The starting design is an antibody Fv that sits against ketohydroxyglutarate aldolase from Ornithinimicrobium cerasi, with loops from its heavy chain (HC) and light chain (LC) gathered around a target helix. Nothing here has been measured: all structures and effects on binding are a model's predictions.

Target sequence: MTSRRVTVTVDDGHVDAVLDVAAELARRGMTVESVLQALGIVTGTADHPEELRDVPGVLSVDAEQDVRLAPPGADVQAAEVSPDG

Starting design: VH: EVQLQESGPSLVKPSQTLSLTCSVTGDSISSHSWSWIRKFPGNKLEYMGYISNDGYIRYHPSLKSRISITRDTSKNQYYLQLNSVTTEDTATYYCARKPESYWGQGTSVTVSS VL: DIVLTQSPATLSVTPGDSVSLSCRASQSVVMLFHWYQQKSHESPRLLIKYVTILVSGIPSRFSGSGSGTDFTLSINSVETEDFGMYFCQQTWGKTDTFGGGTKLEIK

Predicted structure:
């Protein structure tokens, strides 16, 4: 229901497998909108970004800033204080 | 060198459960994703499902009610279980490492009274 | 499911001929499209991955092309060891699927 924009970074050792990672992300609930193969980046939306982190070949999953993805009131941006967070 | 080998019965009676083992050497099964594929008489291939290195499992929708894929990392093996077989399940069964660059030799299974 | 339709079902050729095998998808497939060879009594062997990428150890007479729904495997100057079955596969959709195969046989 609450879809969030996500950016997925693929592990450096899987540059030639970025599209396979993207297909697995889609099977696990990501709506894939772009695949930046040279950068190892997959972007799109997901209802449950936390479920994507265990997908093989994924280095990181970064969800668009939205406190609903973290516990309400949680400050997940300790290194940068966003005024409109 | 990664090698896969299927094993199990070559003859199964209708309504029984088909159980196959894939033994893997040269690689750890916890490091990759592993699939089962079968080839019917008449040369048609069907992707049955896979188990991912993180334990995620996905099955072909037509098999979902009667298929199970599991693994035992201590034996470096993964398994196919297909319940309630009929003669239409007669096929050569392959195990493979995703993406399917490495395949087992295949094991022929006949379902017959 | 994305249905893959291969044509022709059988290709009869003489060694030295060049051939093209067709695979058409029922829905658009983005890059995750692959070709396999299967000879008698052998397991499938990956030839081409991601539409155009030749797998290491596969002879350069094999090549792949296509996009969207239409894909082609080409064999330049068929050799006697090339006879057998050829299958296309897509891994883009929710369920991996294979084409019905093309048998390449000696004329």
């Amino acid at each position: 229901m609450t879809s969030r924009r996500v950016t997925v970074t693929v592990d450096d050792g899987h540059v030639d497998a970025v599209l396979d990672v993207a297909a697995e992300l889609a099977r696990r609930g990501m709506t894939v909108e772009s695949v930046l193969q040279a950068l190892g980046i997959v972007t799109g939306t997901a209802d449950h970004p936390e479920e994507l982190r265990d997908v093989p070949g994924v280095l990181s999953v970064d969800a668009e800033q939205d406190v609903r993805l973290a516990p309400p009131g949680a400050d997940v941006q300790a290194a940068e204080v966003s005024p409109d967070g | 060198e990664v090698q896969l080998q299927e094993s199990g019965p070559s003859l199964v009676k209708p309504s029984q459960t088909l159980s196959l083992t894939c033994s893997v050497t040269g690689d750890s099964i916890s490091s990759h994703s592993w699939s089962w594929i079968r080839k019917f008489p008449g040369n048609k291939l069907e992707y049955m499902g896979y188990i991912s290195n993180d334990g995620y499992i996905r099955y072909h929708p037509s098999l979902k009610s009667r298929i199970s894929i599991t693994r035992d990392t201590s034996k470096n093996q993964y398994y196919l279980q297909l319940n309630s077989v009929t003669t239409e399940d007669t096929a050569t069964y392959y195990c493979a490492r995703k993406p399917e660059s490495y395949w087992g030799q295949g094991t022929s299974v006949t379902v017959s009274s | 499911d994305i249905v893959l339709t291969q044509s022709p079902a059988t290709l009869s050729v003489t060694p030295g001929d060049s051939v093209s095998l067709s695979c058409r998808a029922s829905q658009s497939v983005v890059m995750l499209f692959h070709w396999y060879q299967q000879k008698s009594h052998e397991s499938p062997r990956l030839l081409i991955k991601y539409v155009t990428i030749l797998v290491s150890g596969i002879p350069s007479r094999f090549s792949g092309s296509g996009s969207g729904t239409d894909f082609t495997l080409s064999i330049n100057s068929v050799e006697t060891e090339d006879f057998g079955m050829y299958f296309c596969q897509q891994t883009w959709g929710k369920t991996d699927t294979f084409g019905g195969g093309t048998k390449l046989e000696i004329k």

Numbering is sequential along each chain and follows no antibody scheme. Residues labelled HC or LC belong to the binder.

At one end of the helix, LC M31 and LC L32 cover target L19, while LC Y50 hydrogen-bonds to target D20. Farther along, HC Y50 bonds to target E24. Target R27 forms a salt bridge with LC D96 and bonds to the backbones of LC T91 and LC G93, with HC R58 and HC K98 nearby. Target R28 meets HC S52, HC D54 and HC Y56. This design is the first baseline, the best design so far, on which each variant is built and against which it is judged.

The first variant is HC Y50H + HC N53V + LC T91H. The original residues contact target E24, P56 and R27, respectively. Carrying these replacements, the binder is predicted to be greatly impaired in binding relative to the baseline. The model cannot place it reliably. The shorter HC histidine may fail to reach target E24, but the three effects cannot be separated.

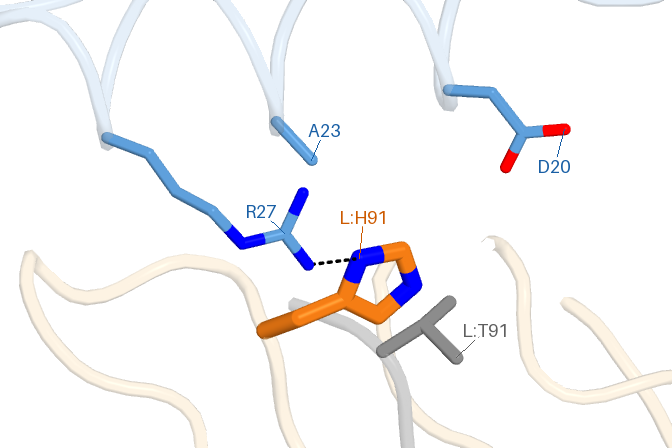
LC T91H is shown near target D20, A23 and R27, with the old side chain gray, the new one orange and target residues blue. Each close-up shows one of several predicted models, with close polar atoms joined by dashes; the text follows the consensus of the predictions, so the two can differ.

In HC D54Y + LC L32F + LC T95R, the outgoing aspartate pairs with target R28, the leucine rests on target L19, D20 and A23, and the threonine grazes target R27. With these replacements, the modelled association deteriorates sharply, and no dependable binding geometry emerges. Losing a salt bridge and adding positive charge near target R27 are both plausible causes.

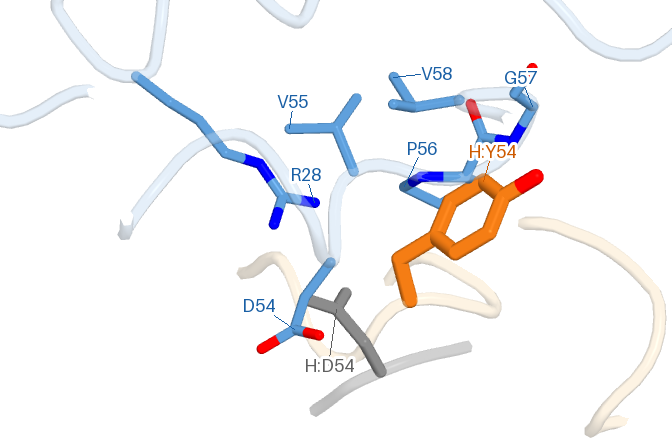
HC D54Y is laid onto the baseline pose beside target R28, D54 and P56.

HC R58K replaces an arginine that bonds to the backbone of target R27 and lies against that residue, close to its like charge. This variant is expected to bind about as strongly as the baseline, which stays in place. Lysine keeps the hydrogen bond but gives up both the packing and the close approach of charges, effects that may cancel.

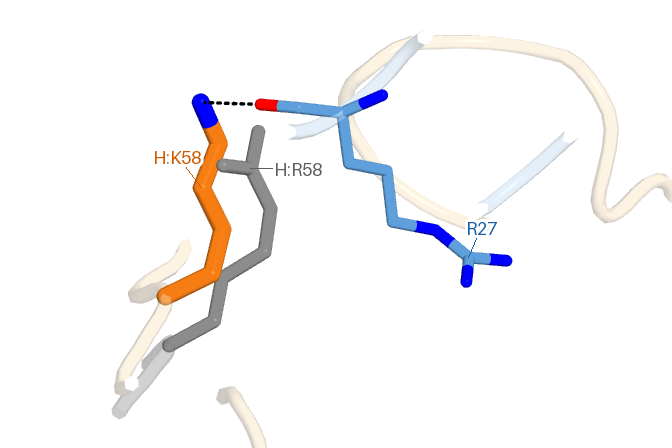
HC R58K is shown beside target R27.

HC Y56A removes a ring that lies against target R28. The prediction classes this replacement as affinity-reducing, and the binder's placement becomes uncertain. Tyrosine offers the long arginine side chain a broad surface that a methyl group probably cannot supply.

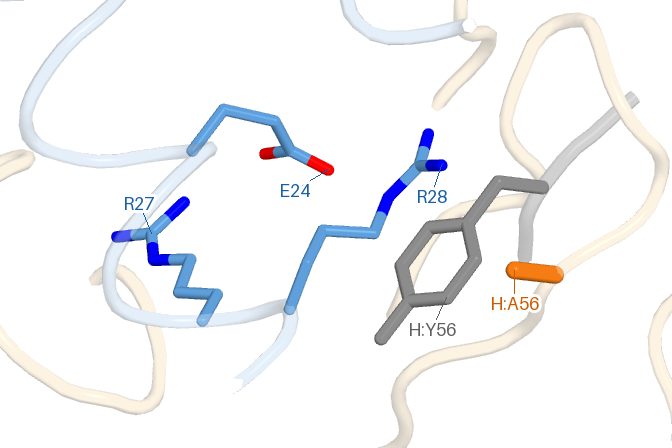
HC Y56A is shown with target E24, R27 and R28.

HC D54S puts a small, neutral side chain in place of the aspartate that pairs with target R28 and touches the target's own D54. Computed affinity is far lower than that of the baseline. There is no trustworthy structure to inspect, but this single replacement suggests that a hydroxyl cannot stand in for the negative charge.

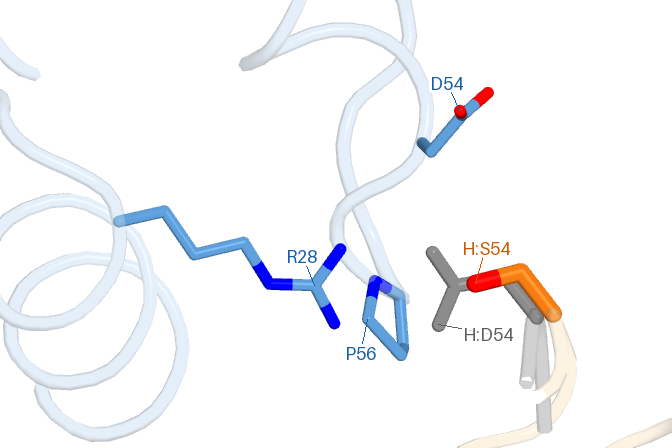
HC D54S is shown with target R28, D54 and P56.

HC D54Q exchanges the same partner of target R28 for a longer, neutral amide. For the modelled complex, this is a strongly affinity-reducing change, again without a settled pose. Serine and glutamine can both form hydrogen bonds, so their shared result points toward the salt bridge as the important feature.

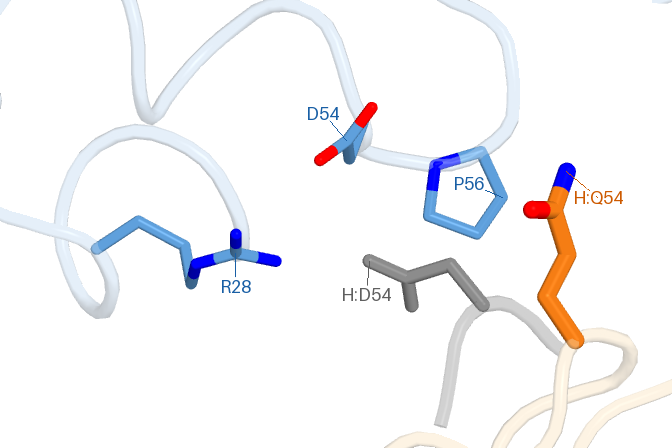
HC D54Q is shown with target R28, D54 and P56.

LC M31Q makes a residue resting on target L19 polar while roughly keeping its length. Carrying it, the binder is predicted to be improved in binding, and it becomes the baseline. Glutamine only brushes target L19, but LC W92 gains contact with target A22 and A23. The benefit may therefore be indirect, arising from how the neighbouring loop settles on the helix.

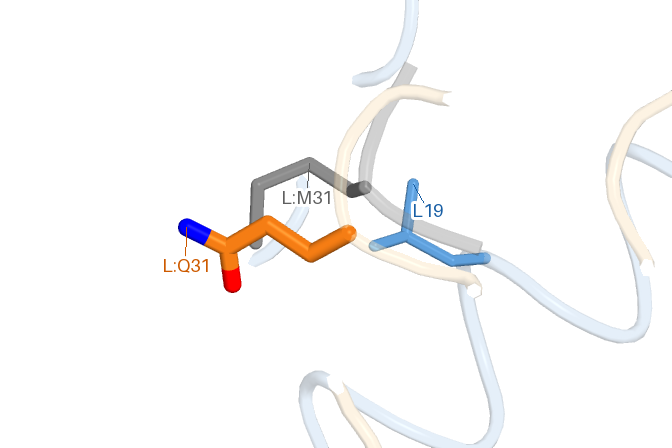
LC M31Q is shown beside target L19.

HC D54M + LC Q31W + LC L32Y replaces the partner of target R28, the glutamine near target L19, and the leucine against target L19 and D20. With this combination, predicted association falls steeply, and the new contacts cannot be assigned. The missing salt bridge could suffice to explain this, so little is learned about the two aromatic residues.

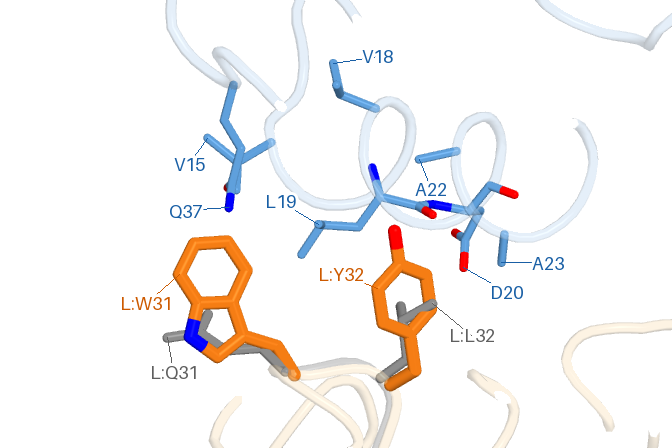
LC Q31W + LC L32Y is laid onto the baseline pose near target L19, D20, A22 and A23.

HC D54V + HC Y56I + LC Y50M alters two residues that meet target R28 and one that bonds to target D20. The variant is expected to bind far less strongly than the baseline, and its position is unresolved. None of these nonpolar side chains can reproduce the salt bridge or the tyrosine's hydrogen bond, which likely contributes.

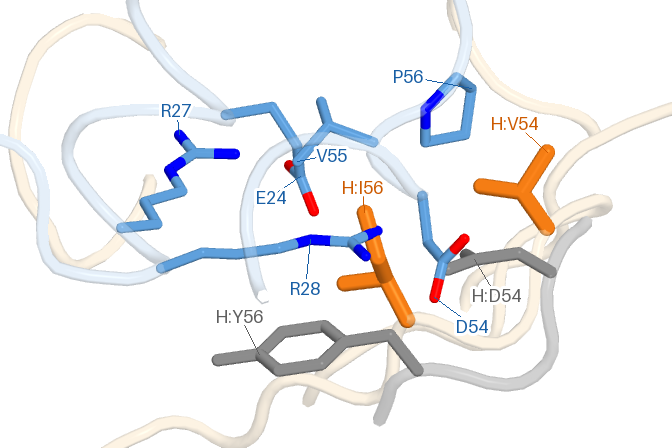
HC D54V + HC Y56I is laid onto the baseline pose near target E24, R27, R28 and P56.

LC L32F, now alone, enlarges the leucine lying against target L19 and D20. The model classes it as affinity-reducing. The ring meets target A22 and A23, and LC W92 loses its contact with both. LC K49 gains a salt bridge to target D16, and LC Y50 a bond to the backbone of target L19. The ring seems to displace the tryptophan at a cost these new contacts do not repay.

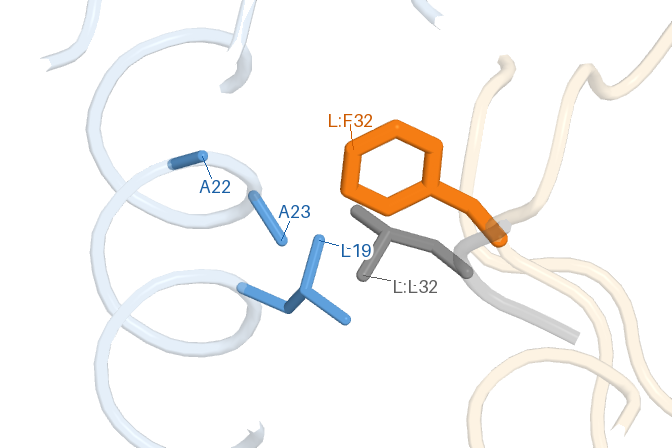
LC L32F is shown near target L19, A22 and A23, with the baseline binder laid onto the variant's pose.

HC D54M + HC Y56D + LC I53Y changes two partners of target R28 and an isoleucine with no consistent target contact. Predicted affinity is much lower than the baseline's, and the model finds no convincing arrangement. An aspartate at HC position 56 apparently does not make up for the one removed, at least with the neighbouring ring gone too.

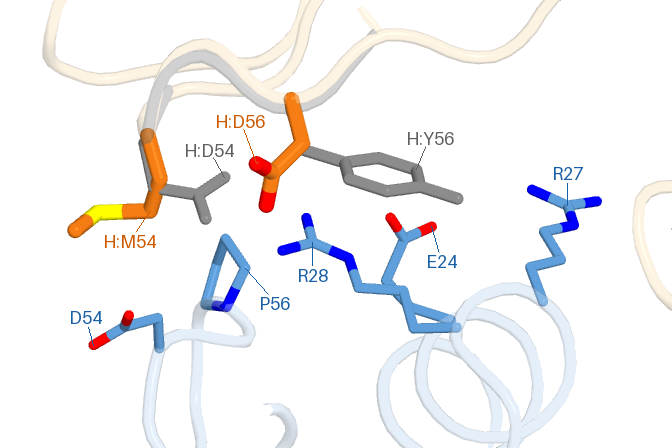
HC D54M + HC Y56D is laid onto the baseline pose near target E24, R27 and R28.

HC K98I replaces a lysine whose positive charge lies close to that of target R27. For the computed complex, this is an affinity-enhancing change, and it joins LC M31Q in the baseline. Isoleucine rests against target R27, probably exchanging repulsion for useful packing.

The binder also shifts. LC Y50 bonds to the backbone of target L19, while LC W92 meets target T31 and bonds to the backbone of target V32. Contacts from HC N53 to target P56 and from LC L32 to target L19 are lost, as is the bond from LC T91 to target R27.

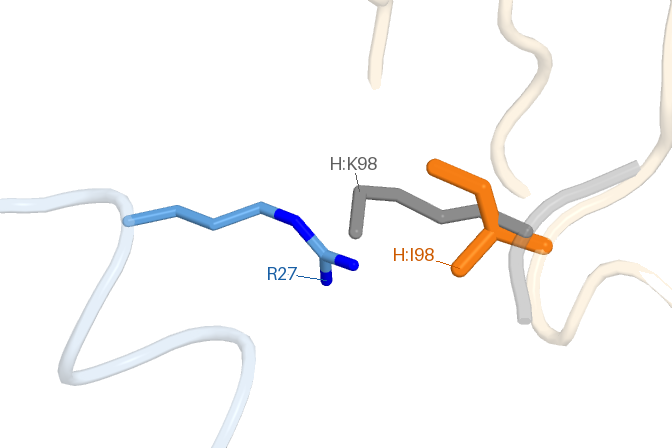
HC K98I is shown beside target R27, with the previous binder laid onto the variant's pose.

LC T91I changes a threonine that now only skims target A23, A26 and R27. Carrying it, the binder is predicted to be impaired in binding. Isoleucine lies against target R27, LC V30 reaches target V32, and LC K94 pairs with target D47. These added contacts do not explain the loss.

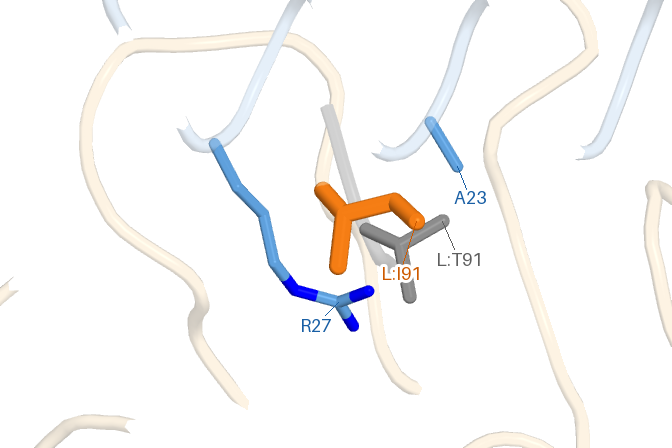
LC T91I is shown with target A23 and R27.

LC Y50I replaces a tyrosine that covers target L19 and D20 and hydrogen-bonds to both. With isoleucine, modelled association deteriorates greatly, leaving no reliable pose. A short, branched side chain presumably supplies neither the ring's reach nor its hydroxyl's bonding.

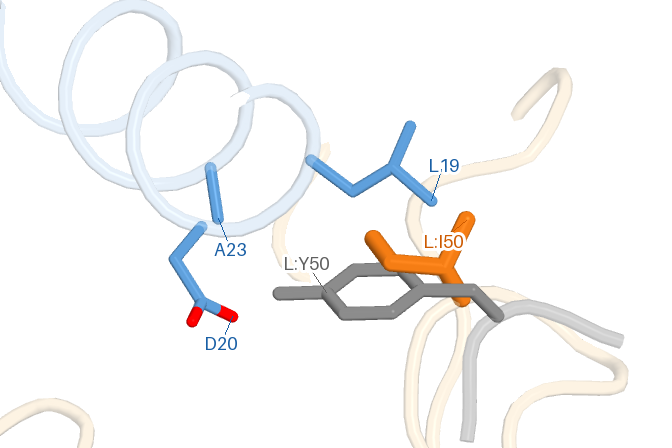
LC Y50I is shown with target L19, D20 and A23.

In LC W92H + LC G93S + LC K94T, the outgoing tryptophan touches target T31 and V32 and bonds to the latter's backbone. The glycine grazes target A26, and the lysine has no lasting contact. This variant is predicted to bind more strongly than the baseline and replaces it. Histidine keeps the backbone bond, serine brushes target A26 and R27, and threonine settles against target R27. Further uncharged packing around that arginine may help, but no single replacement can take the credit.

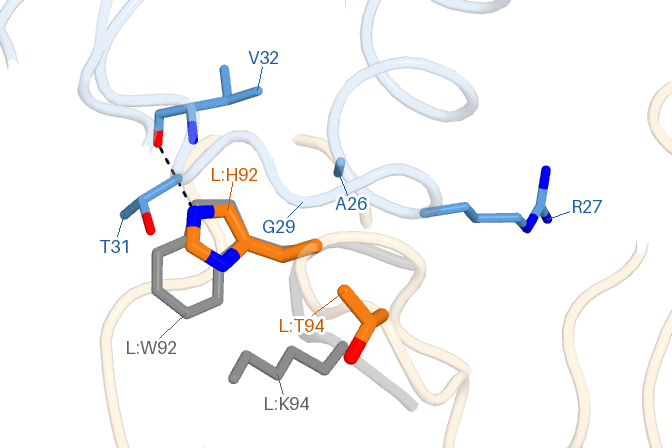
LC W92H + LC K94T is shown with target A26, R27, T31 and V32.

The best design overall thus carries HC K98I + LC M31Q + LC W92H + LC G93S + LC K94T. It is predicted to bind far better than the start, with a confidently modelled interface.

Final design: VH: EVQLQESGPSLVKPSQTLSLTCSVTGDSISSHSWSWIRKFPGNKLEYMGYISNDGYIRYHPSLKSRISITRDTSKNQYYLQLNSVTTEDTATYYCARIPESYWGQGTSVTVSS VL: DIVLTQSPATLSVTPGDSVSLSCRASQSVVQLFHWYQQKSHESPRLLIKYVTILVSGIPSRFSGSGSGTDFTLSINSVETEDFGMYFCQQTHSTTDTFGGGTKLEIK

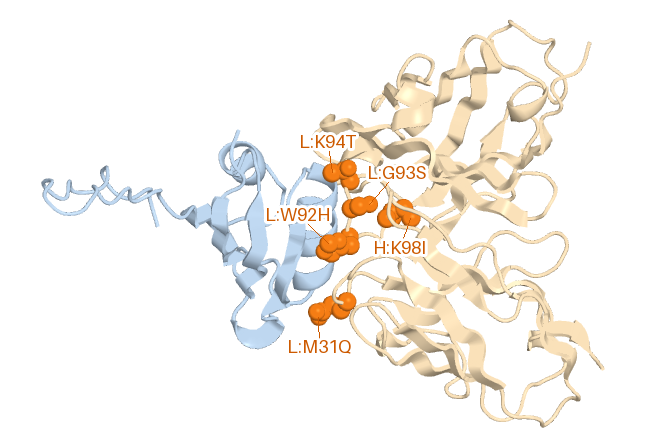
The final complex is shown with the target pale blue, the binder pale orange and side chains that differ from the start as orange spheres.

For this target, the predictions favor a binder that accommodates both helix arginines. Target R28 is best served by the negative charge of HC D54 and the ring of HC Y56, accompanied by a hydrogen bond from HC S52. Target R27 keeps its salt bridge to LC D96 and appears to suit uncharged packing from HC I98 and perhaps LC T94.

Along the helix, the favored design keeps hydrogen-bonding tyrosines at LC position 50, for target L19 and D20, and at HC position 50, for target E24, although the latter is never varied alone. Glutamine is preferred to methionine at LC position 31, and LC H92 provides a bond to the backbone of target V32. The predictions argue against neutralizing HC D54, removing the ring of HC Y56 or LC Y50, keeping a positive charge at HC position 98, or enlarging LC L32 to phenylalanine or LC T91 to isoleucine, even where doing so adds contacts.